# A helical minibinder against L-rhamnose mutarotase

One aspartate stands out in this site on a eukaryotic L-rhamnose mutarotase. It sits beside a phenylalanine in a target helix, and each helix of the starting 63-residue minibinder reaches it. All structures and binding effects described here are computed predictions, and none has been measured.

Target sequence: MASAPSPGKPMRMGMTLDIKPGMLAEYKAHHDNSWPEVESALRSVGMRNLSLWAYGNRMFYYAEYVGDTPFDEAMATYAKMPRVSEWEALMHKYQEKIPAADGDTADTAAADVWWRPCTQVYHLD

Starting binder: QEKEIAILKRNLSYIKKMKARGKSEQDQIWSLLAYNNMIEIAKKVGTPEAKALLQEALDLLLQ

Folding the sequences together gives this model.
């Protein structure tokens, strides 16, 4: 069983994927006026400091998880909350899956996922 | 549909490996990401088999 993060030590995550050519501006516009139900759901399960960054069409996601349950349990709960699946489906219209990184294992290379996790190389409080 | 079922089975197998291997934060992230992709695919396929695969993945995440 996975554990929840310890108090004062958030679980930090970085992830990446691409935005389809020519669609970054519209993708950003959806976040400028994002859906309150989804934002509330993210906060309610313990997500904090979520930010999206672009370099060309490559998106970088950073967030912290501070909930009191294991992350995968919390996000499974989030996935079932109102409007979340519709929001994710809308986002997939703009997103492109990217290939496995050279450093991925055979298992992670075989997984079919949208966002791909980055390795944390450094953290300074 | 056969390709979609294969993807569901592959991601479920992956989640099983991650949950058996350990409880690292990275394993949790990968398990979630595999599960999230299964949601969209299972809804698109809509068959009892696809729904059962998705439910099994969910049960694993909630353990």

That aspartate is the target's Asp72. The binder's helix 2 runs past it, across a hydrophobic patch that includes Phe71 and Pro117, and on toward Trp114. Helix 1 lies along target residues Asp107 to Asp112, and helix 3 flanks the target's Ala76. Each step makes one mutation in the reference, meaning the best design so far, and is compared with it.

## The flanking helices and the binder's loop

Isoleucine in place of Arg10, in helix 1, is predicted to leave binding about the same, so the starting design remains the reference. The arginine rests against the target's Ala110, whereas isoleucine finds no lasting partner, and the binder's Gln28 also loses touch with target Ala2. These contacts appear to contribute little.

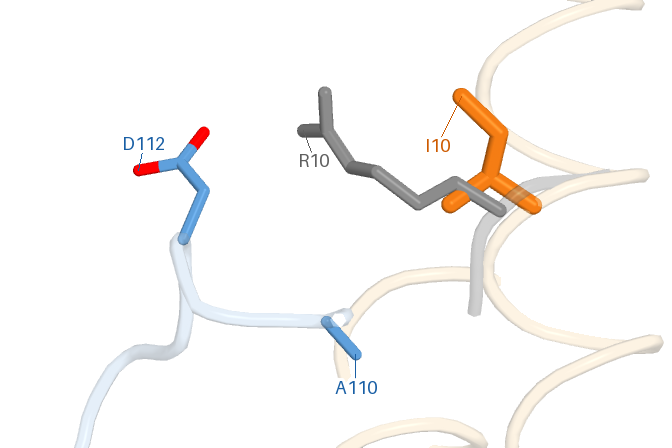
Isoleucine (orange) in place of Arg10 (gray), with the target's Ala110 and Asp112 in blue. Here and below, any dashes link polar atoms that lie close in one sampled model; the text counts only contacts that most of the models share.

With glutamate in place of Leu58, in helix 3, the design is predicted to bind far more tightly, and it becomes the reference. Leucine only grazes the target's Ala76 and Lys80. Glutamate lies against Lys80 and forms a salt bridge with it. The likely benefit is that a poorly used hydrophobic side chain gives way to one that complements the nearby positive charge.

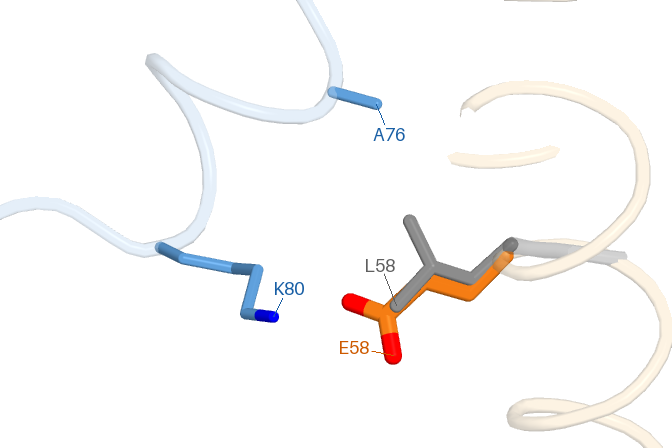
Glutamate in place of Leu58, beside the target's Ala76 and Lys80.

Isoleucine in place of Arg10, now alongside Glu58, again makes no appreciable difference to predicted binding and is not kept. Here it gives up the arginine's packing and backbone hydrogen bond with target Ala110. The binder's Ile7 and Asn11 also let go of Asp112, and its Tyr14 of Thr108, while its Asn37 gains contact with Val113. This stretch of helix 1 seems to tolerate some loosening.

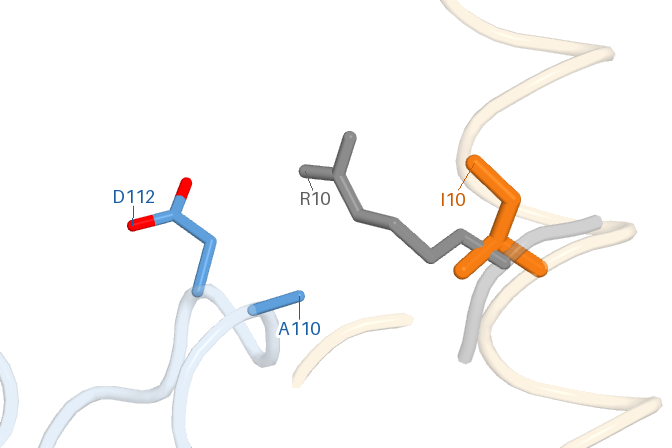
Isoleucine in place of Arg10, near the target's Ala110 and Asp112.

Leucine in place of Lys23, in the loop after helix 1, is predicted to bind about as well, and the reference stays. Either side chain leans on Met1 and Ala2 at the target's amino terminus, which suggests that this contact has no need of a charge.

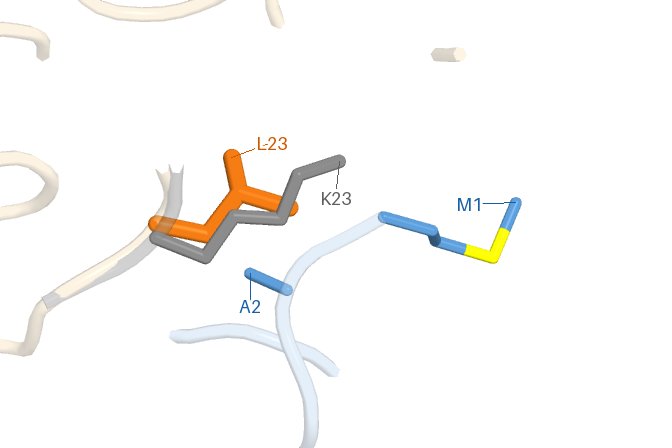
Leucine in place of Lys23, with the target's Met1 and Ala2.

Aspartate in place of Leu62, near the end of helix 3, is predicted to weaken binding, so leucine stays. The mutation trades packing against the target's Ala76 for a salt bridge to Lys80. That lysine already pairs with the binder's Glu58, so another carboxylate may add too little to repay the loss of a nonpolar contact.

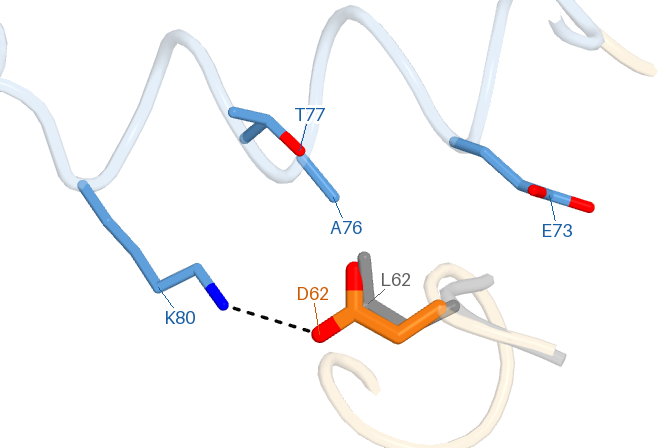
Aspartate in place of Leu62, with the target's Glu73, Ala76, Thr77 and Lys80.

Leucine in place of Tyr14, in helix 1, is predicted to strengthen binding greatly and joins Glu58 in the reference. Tyrosine touches the target's Asp107, Thr108 and Ala111, while leucine keeps only Asp107, so the contacts do not explain the gain. Leucine generally favors a helix more than tyrosine does and may fit more easily here, but that is conjecture.

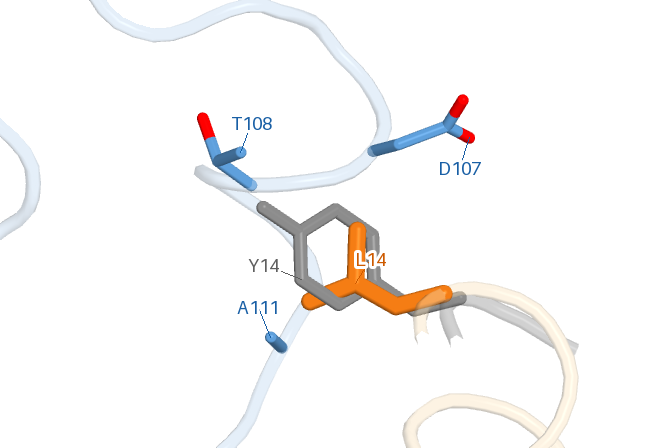
Leucine in place of Tyr14, facing the target's Asp107, Thr108 and Ala111.

## The hydrophobic patch and the surroundings of Asp72

Glycine in place of Leu33, in the middle of helix 2, leaves predicted binding roughly unchanged and is not carried forward. Leucine nestles among the target's Met15, Val113, Trp115 and Pro117, whereas glycine scarcely reaches Val113. Elsewhere, the binder's Asn11 settles against Asp112, and its Lys23 leaves Met1 to take over the Asp72 salt bridge from Lys19. These shifts might compensate, but they do not clearly explain why losing so much packing costs so little.

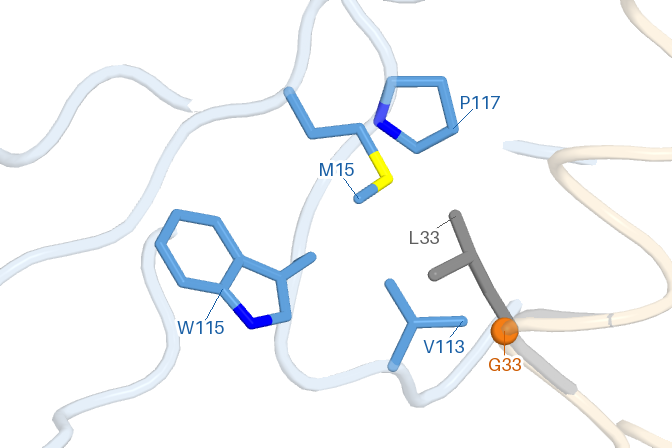
Glycine in place of Leu33, among the target's Met15, Val113, Trp115 and Pro117.

Arginine in place of Lys23 is also predicted to be neutral, and the loop keeps its lysine. Arginine retains the target's Ala2, leaves Met1 and forms a salt bridge with Asp72. Meanwhile, the binder's Lys19 loses its own bridge to that aspartate, and Gln28 loses contact with Ala2. Asp72 appears simply to exchange partners.

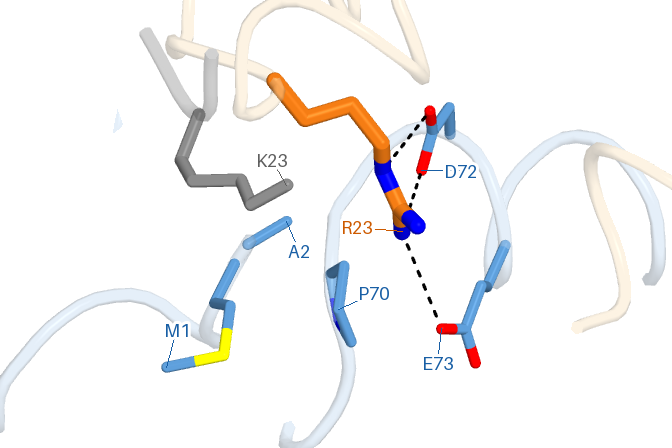
Arginine in place of Lys23, with the target's Met1, Ala2, Pro70, Asp72 and Glu73.

Tyrosine in place of Leu32, in helix 2, is predicted to bind better and enters the reference. The ring preserves leucine's contacts with the target's Phe71 and Met75 and extends to Asp72. Nearby, binder Gln28 picks up Pro70, Ser31 meets Asp72, and Asn36 hydrogen-bonds to Glu88, although binder Glu40 loses its bond to Trp114. An aromatic ring with a polar tip plausibly suits this border between nonpolar and acidic surfaces, and some of the gain may come through its neighbors.

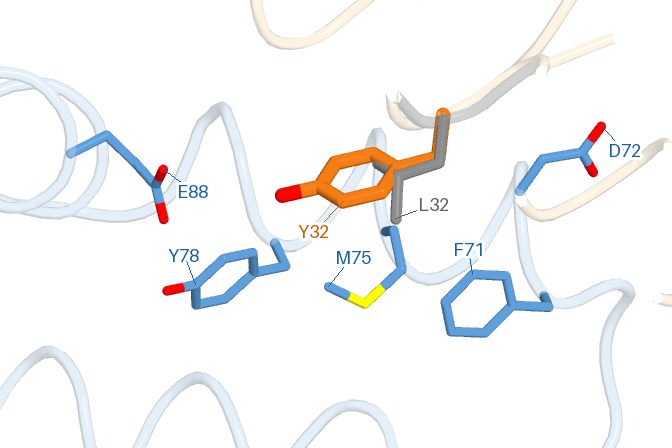
Tyrosine in place of Leu32, with the target's Phe71, Asp72, Met75, Tyr78 and Glu88.

With lysine in place of Leu61, in helix 3, the design is predicted to bind more weakly and is set aside. Leucine lies against the target's Asp72 and Ala76; lysine keeps Ala76 and makes a salt bridge to Asp72. The binder's Glu40 regains its bond to Trp114, but Ser31 and Tyr32 come away from Asp72, and Leu62 from Ala76. As at position 62, an ion pair with an already partnered residue seems a poor exchange for packing.

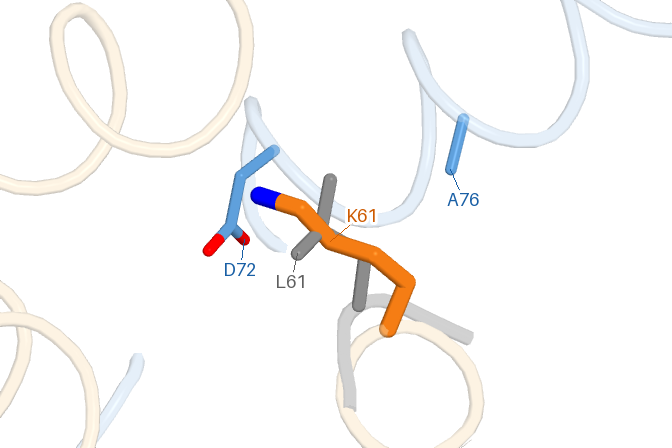
Lysine in place of Leu61, beside the target's Asp72 and Ala76.

## The polar contacts around Trp114

Glutamine in place of Asn37, in helix 2, has little predicted effect on binding, so asparagine remains. The longer amide still hydrogen-bonds to the target's Asp112 and Trp114, but loses the bond to the Asp112 backbone and the packing against Trp114. The binder's Asn11 gains packing with Asp112 and its Glu40 bonds to Trp114, while its Tyr32 slips off Asp72. Either amide apparently supplies the main polar contacts.

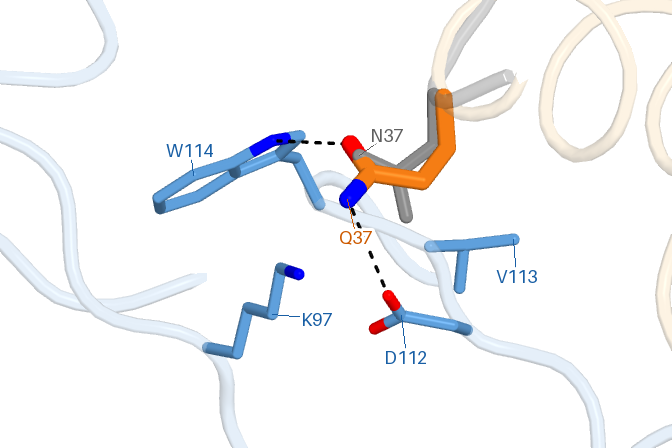
Glutamine in place of Asn37, with the target's Lys97, Asp112, Val113 and Trp114.

Next door, histidine in place of Asn36 is predicted to bind much like the reference, which stands. Asparagine's hydrogen bond to the target's Glu88 gives way to one with His92, and the ring rests against both residues. This looks like an even trade.

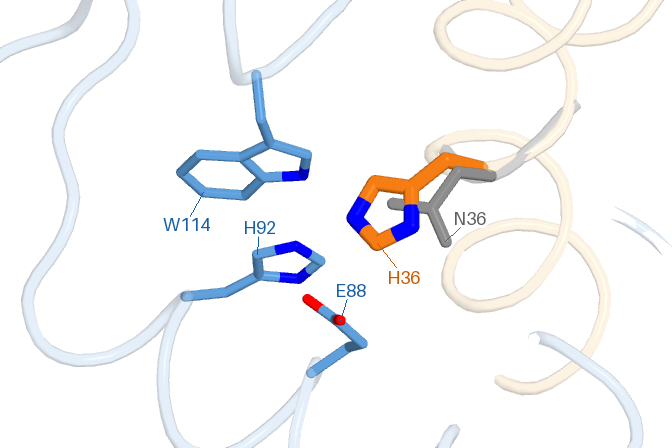
Histidine in place of Asn36, near the target's Glu88, His92 and Trp114.

## The side chains over Pro117

Phenylalanine in place of Ile29, in helix 2, is predicted to weaken binding and is dropped. Isoleucine fits against the target's Met11, Phe71 and Pro117, and the ring adds Met13 and Met15. However, the binder's Leu33 loses Met15 and Trp115, and its Asn36 loses the bond to Glu88. Since glycine is tolerated at position 33, the lost leucine contacts are unlikely to be the whole cause. The bulkier ring may disturb how the helix seats.

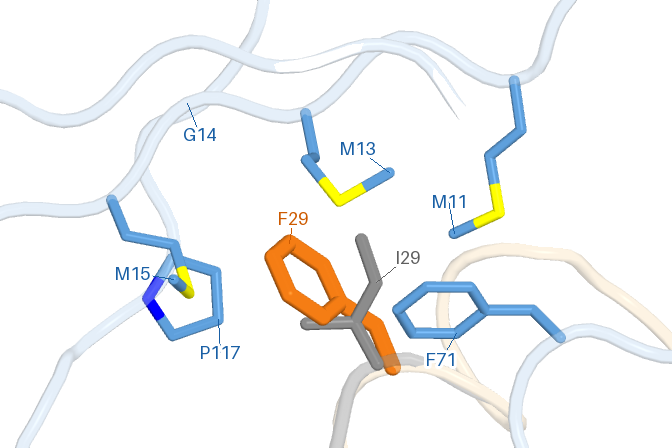
Phenylalanine in place of Ile29, with the target's Met11, Met13, Met15, Phe71 and Pro117.

Predicted binding holds about level with tyrosine in place of the adjacent Trp30, and tryptophan is retained. Both rings cover the target's Thr108, Val113 and Pro117. Tyrosine adds Ala111, as does the binder's Leu14, and binder Arg21 pairs with Asp107. Those gains may be offset as the binder's Tyr32 leaves Phe71 and Asp72 and its Asn36 releases Glu88.

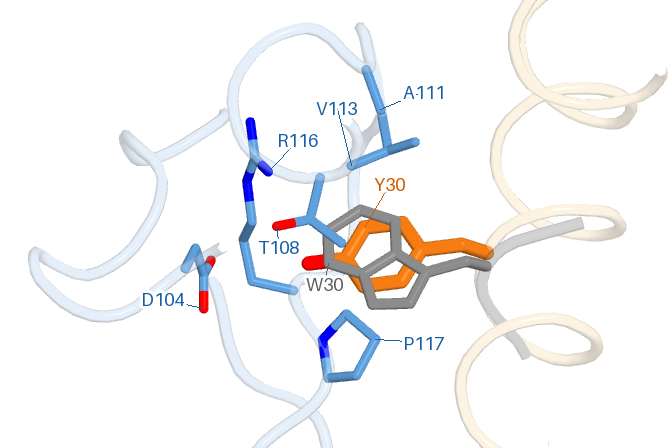
Tyrosine in place of Trp30, with target residues including Thr108, Ala111, Val113 and Pro117.

## The charged rim

Leucine in place of Glu40, late in helix 2, is predicted neither to strengthen nor to weaken binding appreciably, and is not adopted. Glutamate touches and hydrogen-bonds to the target's His92, whereas leucine lies against Ser85, Glu88 and Ala89. Packing also lapses between binder Tyr32 and Asp72, and between binder Asn37 and Asp112. The new contacts seem roughly to cover the losses.

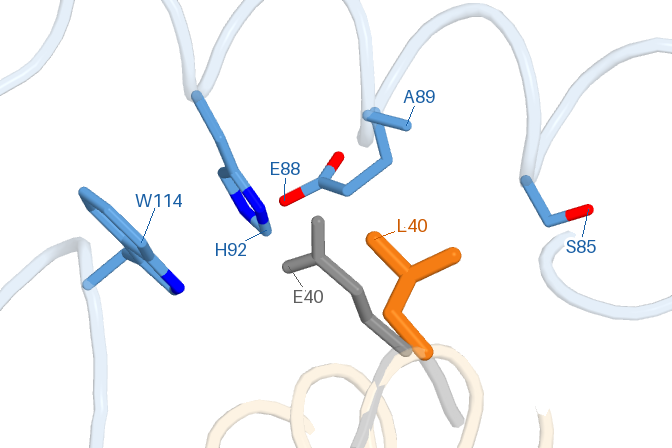
Leucine in place of Glu40, with the target's Ser85, Glu88, Ala89, His92 and Trp114.

Phenylalanine in place of Lys17, in helix 1, is predicted to bind worse, so the reference keeps lysine. Both side chains touch the target's Asp107, but only lysine forms a salt bridge. The probable cost is a lost ion pair, with a nonpolar ring left beside the carboxylate.

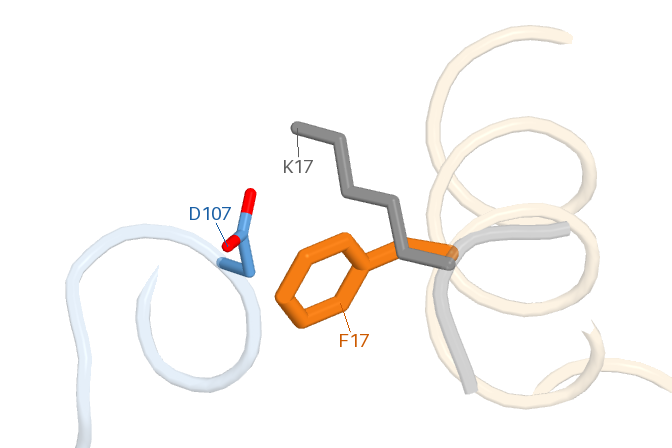
Phenylalanine in place of Lys17, beside the target's Asp107.

## The whole interface

The best design of the series has leucine in place of Tyr14, tyrosine in place of Leu32 and glutamate in place of Leu58. It is predicted to bind far more tightly than the starting design, and its interface is modelled with confidence.

Final binder: QEKEIAILKRNLSLIKKMKARGKSEQDQIWSYLAYNNMIEIAKKVGTPEAKALLQEAEDLLLQ

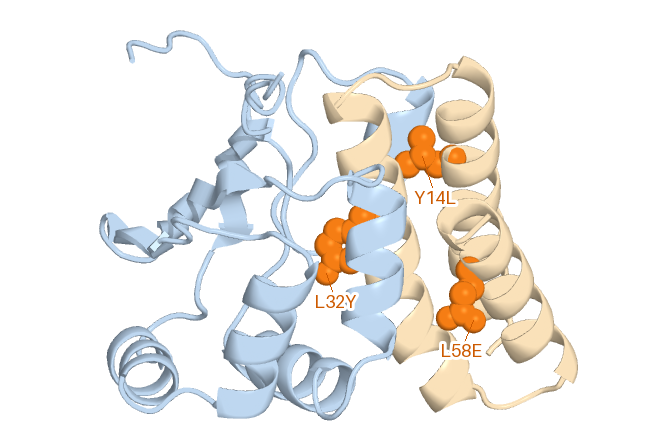
The final complex, with the target in pale blue, the binder in pale orange and the side chains that differ from the start as orange spheres.

Helix 2 carries most of the modelled interface. Against the target's Phe71, the predictions favor isoleucine over phenylalanine at binder position 29 and tyrosine over leucine at 32. Either aromatic tried serves at 30, and either amide at 37. The binder's Gln28 hydrogen-bonds to the backbone of Phe71 and Asp72, though no mutation tests its worth. Positions 10, 23, 33, 36 and 40 tolerate the replacements tried.

On the flanks, the predictions favor leucine over tyrosine at 14, a positive side chain at 17 for the target's Asp107, and a negative one at 58 for its Lys80, with leucines at 61 and 62 over its Ala76. They argue against extra bulk at 29, against removing the charge at 17, and against sacrificing helix 3 packing to give Asp72 or Lys80 another charged partner.